The starting design was a 93-residue helical minibinder that laid its second, fifth and sixth helices against the strands and adjoining loops of its target, a HutD family protein. None of the binders described here was made or assayed; their structures and binding outcomes are all computed.

Target: MIRYLPASARVPQPWKNGGGVTREIAVSPPGASMTDFDWRISMATVDIAGPFSAFEGIDRHLTVLEGYLHLTVDGYAHPLQAEQGLAFAGDVPAQGEPLGGPVTDLNVMTQRGRFMATVTVVAPQARLTPFAGATVLLACAPTVVCSHKFNIYDALWLDDWPTDGAVNGAGKLIRIDILSV

Starting design: MSKLEELIEKVRENPDKFNYRVYKEMKELIEKEGKFEELLDFFKEFFEEYPEKAKQGATPAQASNFIEILQKHPEQQELQNDFAELIKKYYKK

Predicted structure:
């Protein structure tokens, strides 16, 4: 199945502390809540420093899309520029500090022991190879993928790849692969 | 002997030393030194012999960071697959 996930359809959810906004990109199963998802992909803007919510038994992957984030996980610093990311346990203390302005980040959450995620930056014109799980492609610029026109941060959810085992990659993308473990 | 190899040997001699700090240092060293086969061989041995210590020192998310580093090196596709199989074998619930 192939699902088109336009950025324009996302519902912003401001944080209680006013420090940011989250927009869900995809969730599996579709319509799952924060307490019963298998995996969840979201985008957030982070305006002020603060702790991230902890989620028992959840693994996270955070990738910076815009800006510079000083991420602290379990007391250890991880400076992240645009296109850099880190996978970490979602149930340990973590906090983020935007440096030099607001940060836009991508978050992938997976049920520990059931699913695993990787996030890679795909260069323009790169050949996209099949993966045995779900793949979500996020456009970082206007582009065309699988004959679909993408605006910035539009996404495509692939449960099955084309039969020739390749997908045309025309522009810079973020590729998210979700594997059942 | 490289710094990553020295760190691997220290953990082999004392498995209780494997923790988040050691994991983070291994991650930083592998990016500099590119000793991917040695690191994979170590993890295969360590997960087989000390599975609970390995899981305490690295969650599945932390282990997956090595897969992402390997993805920057497409000539290492076999190692990427081996790492993914290691994670599936030892972190399955």
């Amino acid at each position: 199945m192939i699902r088109y996930l336009p950025a324009s359809a996302r519902v912003p959810q401001p944080w209680k502390n006013g420090g940011g906004v989250t927009r869900e990109i995809a969730v599996s199963p579709p319509g799952a809540s924060m307490t019963d998802f298998d995996w969840r992909i979201s985008m957030a803007t982070v305006d002020i420093a603060g702790p991230f919510s902890a989620f028992e038994g959840i693994d996270r992957h955070l990738t910076v899309l815009e800006g510079y984030l000083h991420l602290t996980v379990d007391g250890y610093a991880h400076p992240l520029q645009a296109e850099q990311g880190l996978a970490f346990a979602g149930d340990v203390p973590a906090q983020g500090e935007p440096l030099g302005g607001p940060v836009t980040d991508l978050n992938v959450m997976t049920q520990r022991g059931r699913f695993m995620a990787t996030v890679t930056v795909v260069a323009p014109q790169a050949r996209l190879t099949p993966f045995a799980g779900a793949t979500v492609l996020l456009a970082c610029a206007p582009t065309v993928v699988c004959s679909h026109k993408f605006n910035i941060y539009d996404a495509l959810w692939l449960d099955d790849w084309p039969t020739d085992g390749a997908v045309n990659g025309a522009g810079k993308l973020i590729r998210i692969d979700i594997l059942s473990v | 002997m490289s710094k990553l190899e020295e760190l691997i040997e220290k953990v082999r001699e004392n498995p209780d030393k494997f923790n988040y700090r050691v994991y983070k240092e291994m991650k930083e060293l592998i990016e500099k030194e590119g000793k991917f086969e040695e690191l994979l061989d170590f993890f295969k041995e360590f997960f087989e012999e000390y599975p609970e210590k390995a899981k305490q020192g690295a969650t599945p998310a932390q282990a997956s960071n090595f897969i992402e580093i390997l993805q920057k090196h497409p000539e290492q596709q076999e190692l990427q697959n081996d790492f993914a199989e290691l994670i599936k074998k030892y972190y399955k619930k």

On binder helix 2, Y20, R21 and K24 gathered around target Y76. On helix 5, N65 hydrogen-bonded to the backbone of target A87, and E68 to target H61 and the V119 backbone. Helix 6 and the tail rested against target G113, M116, L179 and V181. Each mutant was built from the best design so far, called the parent sequence.

Benchmarked against the starting design, K27T/N65A/I67V ranked far lower for predicted binding. The mutant could not be placed reliably on the target, leaving only the old contacts to interpret. Binder K27 had grazed target L86, and I67 had leaned on target M116. Alanine cannot make the side-chain hydrogen bond that N65 offered target A87, a plausible cost, though not one tested alone.

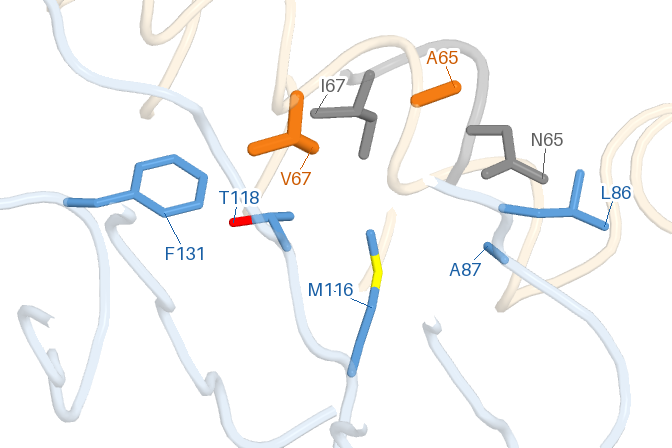
I67V and N65A near target L86, A87, M116 and T118, with old side chains gray, new ones orange and target residues blue. Throughout, dashed lines are the polar contacts of just the one model drawn; the text counts only contacts that most of the models share.

Next, K24F/P60S versus the parent sequence: the mutant was predicted to bind far more tightly. Binder K24 had lain against target Y76 and H78, whereas F24 covered H78 and L86, a patch that probably suited an aromatic ring better than a charged chain. Binder S60 kept proline's contact with target R112 and added a hydrogen bond to target D59. Elsewhere, binder S64 gained a bond to the target A117 backbone, while Y20 and A61 lost theirs to target H78 and D59. Both changes were carried forward.

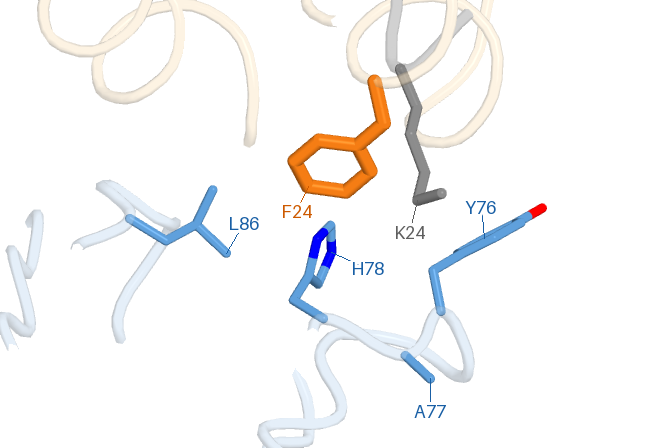
K24F beside target Y76, A77, H78 and L86.

The predicted effect of N65V/Q71N on binding was strongly negative. No dependable binding arrangement emerged. Binder Q71 had only brushed target T118 and T120, so suspicion fell more on N65V, which removed the amide that bonded to target A87.

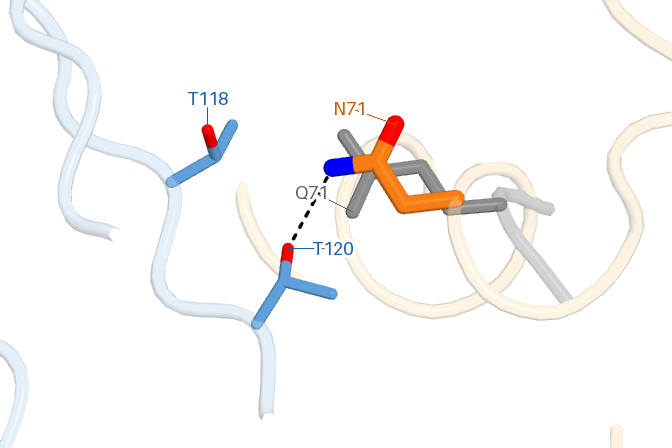
Q71N beside target T118 and T120.

According to the structural model, R21E/F24K/N65V greatly decreased binding. The mutant's position on the target was uncertain. It reversed a charge beside target Y76, removed the ring covering target H78 and L86, and again gave up the N65 amide. Any of these could have contributed.

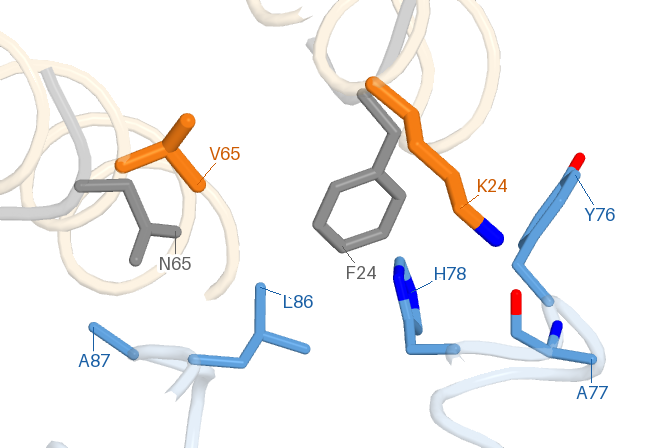
F24K and N65V laid onto the parent's pose, near target Y76, H78, L86 and A87.

The call for K89Y/Y91R was that predicted binding stayed about flat. Binder position 89 made no lasting target contact with either side chain. R91 kept tyrosine's contact with target G113 but lost R112, while binder I87 picked up target V181, perhaps in compensation. Neither change was kept.

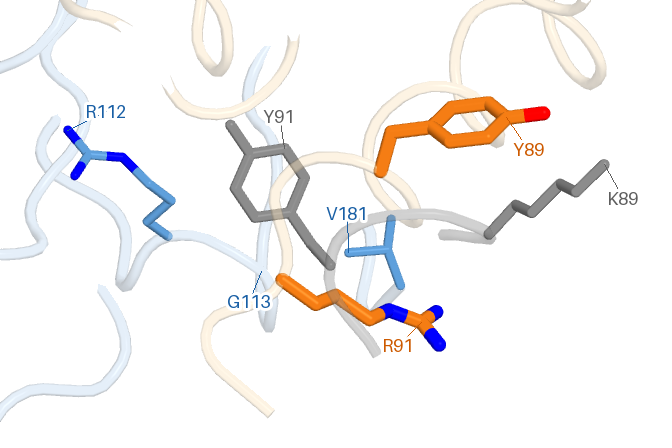
Y91R and K89Y with target R112, G113 and V181.

Compared with the parent sequence, F24L/K27R/K88R ranked far lower for predicted binding. Binder L24 still touched target H78 but no longer reached L86, and R27, like the lysine before it, only skimmed the surface. Binder Y91 also lost target R112. R88 added a hydrogen bond to the target S180 backbone, apparently too little to offset the lost packing.

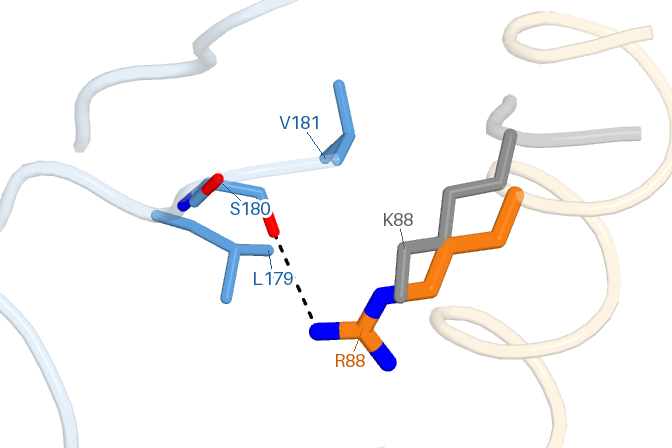
K88R beside target L179, S180 and V181.

For Y20N/R21L/K92Y versus the parent sequence, modelled binding was about the same. Binder N20 gave up tyrosine's packing against target V73, D74 and Y76 and its bond to the A89 backbone. L21 stayed on target Y76, and Y92 stayed on target V181 without lysine's hydrogen bond. New contacts, including binder F24 with target V73 and a bond from binder E28 to target Y76, may have balanced the losses. The parent sequence was retained.

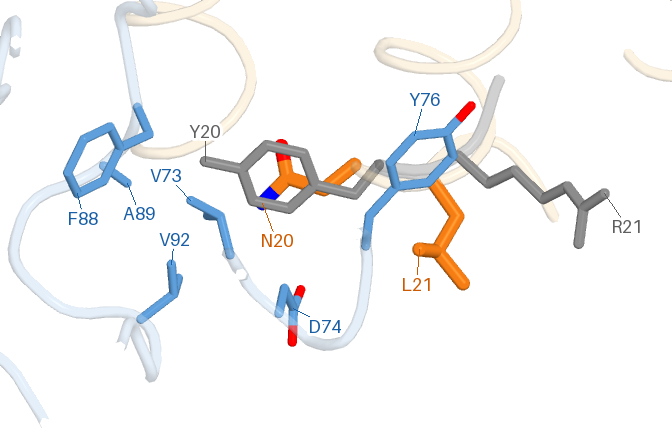
Y20N and R21L near target V73, D74, Y76 and A89.

The effect of Y20F/R21S/N65V on computed binding was sharply negative. The complex was too uncertain for new contacts to be read. The changes removed the hydroxyl of binder Y20, shortened the side chain lying on target Y76, and replaced N65. Every mutant lacking that asparagine had fared badly, suggesting that its bond to target A87 mattered, although other changes always accompanied its loss.

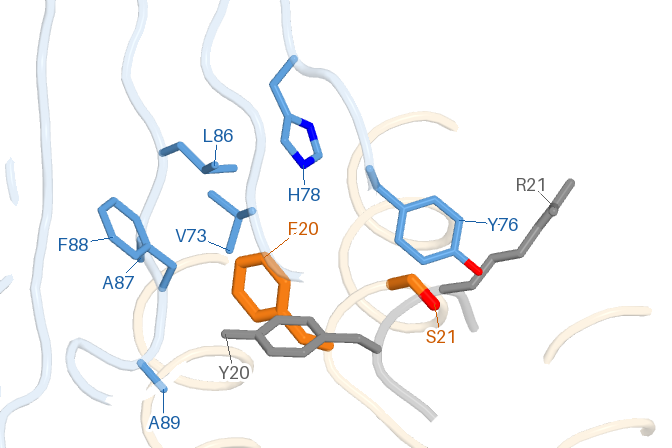
Y20F and R21S near target V73, Y76, F88 and A89.

In the model, R21K/L39A/Q80Y increased binding to the target. The changed residues' own contacts did little to explain this: K21 lay on target Y76 as arginine had, position 39 remained without a stable contact, and Y80 only just reached target F131 and L179. Elsewhere, binder Y23 took over the hydrogen bond to target A87 from N65. Binder I87 and Y91 also gained target V181, while I67 left target M116. This mutant became the parent sequence.

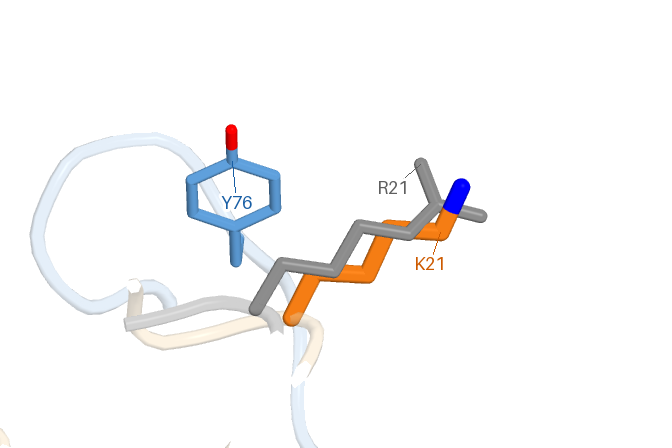
R21K beside target Y76.

For F24Y/S60D/Y91N, the call was that predicted binding fell steeply. No trustworthy pose was found. Binder S60 had hydrogen-bonded to target D59, so aspartate there may have set two negative charges together. Y91N also removed a ring from target G113, M116 and V181, and F24Y added a hydroxyl to the ring lying on target Y76, H78 and L86.

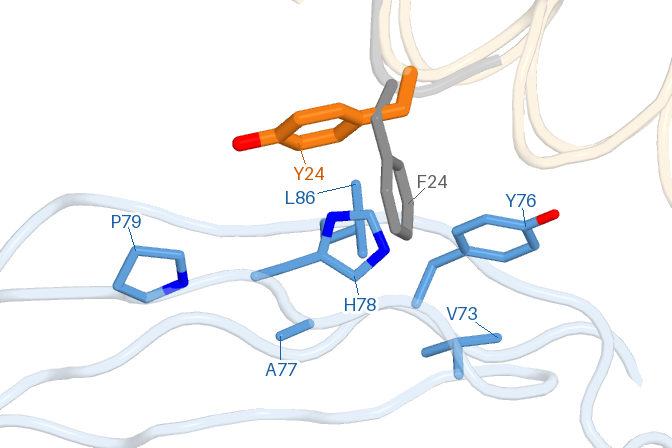
F24Y near target V73, Y76, H78 and L86.

Set against the parent sequence, K21E/S60P/Q71N ranked far lower for predicted binding. Its placement was again unresolved. Proline could not keep serine's hydrogen bond to target D59, though the starting design had docked with proline there. Binder Q71 by now bonded to target T118, which the shorter asparagine might not reach, and K21E put an acid beside target Y76.

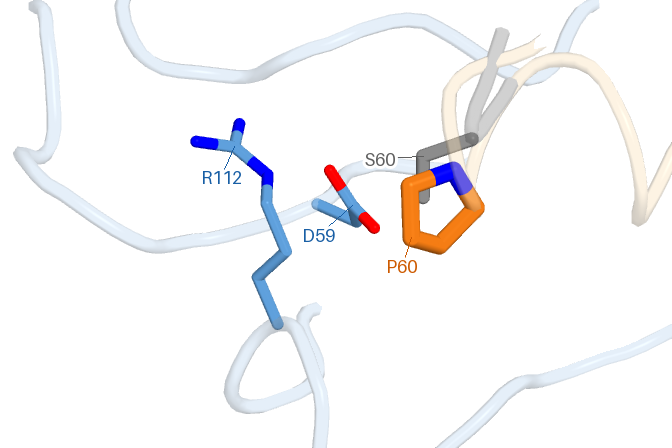
S60P beside target D59 and R112.

Then S60A/S64A/I87V versus the parent sequence: the mutant was predicted to bind more tightly. Binder A64 settled against target M116, which serine had only grazed, and V87 kept M116 while releasing V181. Small nonpolar groups plausibly suited that methionine. Binder A60 lost serine's bond to target D59 and its contact with R112, but binder Y91 now bonded to D59 and Q56 met R112, which may explain why the serine was dispensable. All three changes passed into the parent sequence.

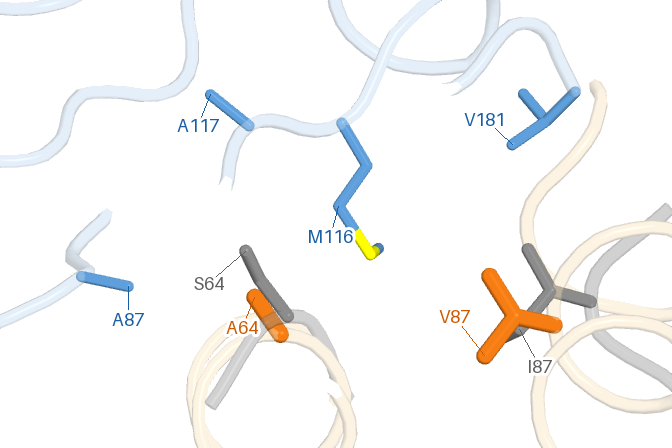
S64A and I87V with target A87, M116, A117 and V181.

The expected effect of Y23R/A60G on binding was negative. Binder Y23 had covered target L86 and A87 and bonded to the A87 backbone, whereas R23 found no consistent partner. Glycine, like alanine, scarcely touched target M116, so the lost tyrosine seemed the likelier cause. Binder F24 also slipped off target Y76 and A77.

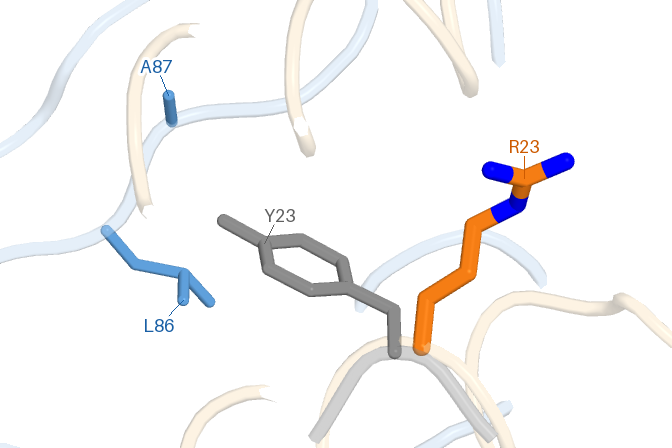
Y23R beside target L86 and A87.

As modelled, Y23E/Q56F/Y91D greatly decreased binding. The mutant had no well-defined seat on the target. Short acids replaced two tyrosines that had both packed and hydrogen-bonded, and binder D91 may have been repelled by target D59. The part played by Q56F, at a residue that had touched target R112, could not be separated.

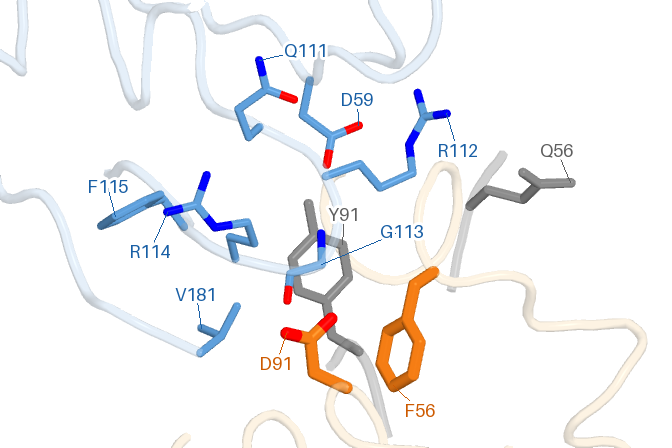
Y91D and Q56F near target D59, R112, G113 and V181.

The call for K27S/A61I/K88H was that predicted binding went far down. Binder S27 lost lysine's contact with target L86. I61 pressed against target D59 and A87 through A89, where alanine had made only glancing contact. H88 left lysine's partner, target V181, for F131, L179 and a hydrogen bond to D177. The binder shifted, perhaps to accommodate the isoleucine, and its N19 and Y20 lost their bonds to target Y76 and A89.

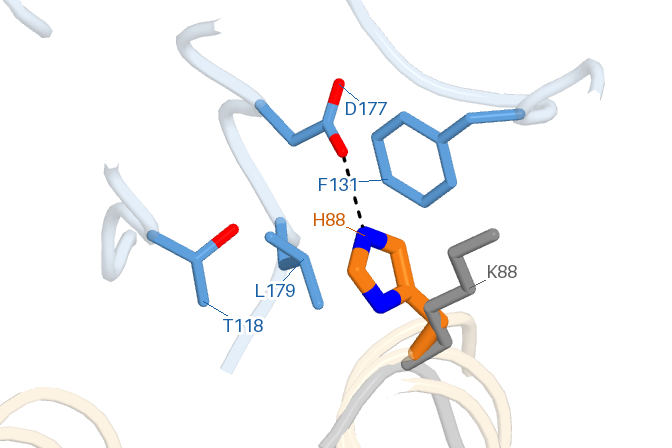
K88H near target F131, D177 and L179, with the parent laid onto the mutant's pose.

The best design overall was the one reached with S60A/S64A/I87V. It differed from the start by R21K/K24F/L39A/P60A/S64A/Q80Y/I87V, ranked far higher for predicted binding, and had a confidently modelled interface.

Final design: MSKLEELIEKVRENPDKFNYKVYFEMKELIEKEGKFEEALDFFKEFFEEYPEKAKQGATAAQAANFIEILQKHPEQQELYNDFAELVKKYYKK

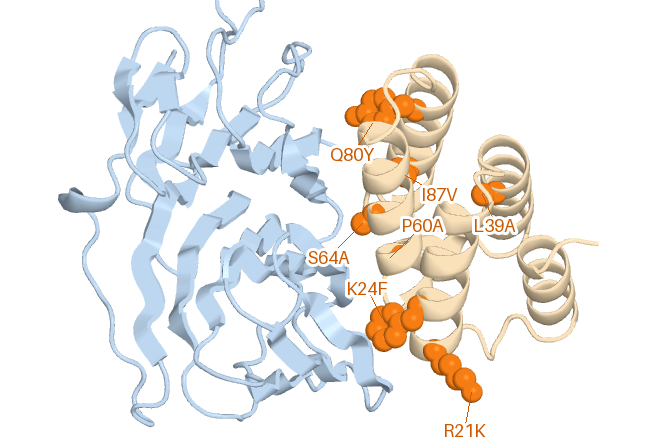
The final complex, with the target pale blue, the binder pale orange and side chains that differ from the start as orange spheres.

The predictions favored aromatic side chains on two patches of this target. On one, binder F24 covered target Y76, H78 and L86, while Y23 and the more replaceable Y20 bonded to the target backbone at A87 and A89. Every parent sequence supplied a hydrogen bond to A87, through either N65 or Y23. On the other, binder Y91 lay across target R112, G113, M116 and V181 and bonded to D59, although arginine had been tolerated there earlier. Small nonpolar residues at binder positions 60, 64 and 87 were favored as a group around target M116, and the long polar E68 and Q71 supplied bonds to target H61, V119, T118 and D177.

The predictions disfavored mutants with acids at binder positions 21, 23, 60 or 91, bulk at 61, a replacement for F24, or loss of the side chain bonding to target A87. Because these changes always came with others, each warning remains an inference.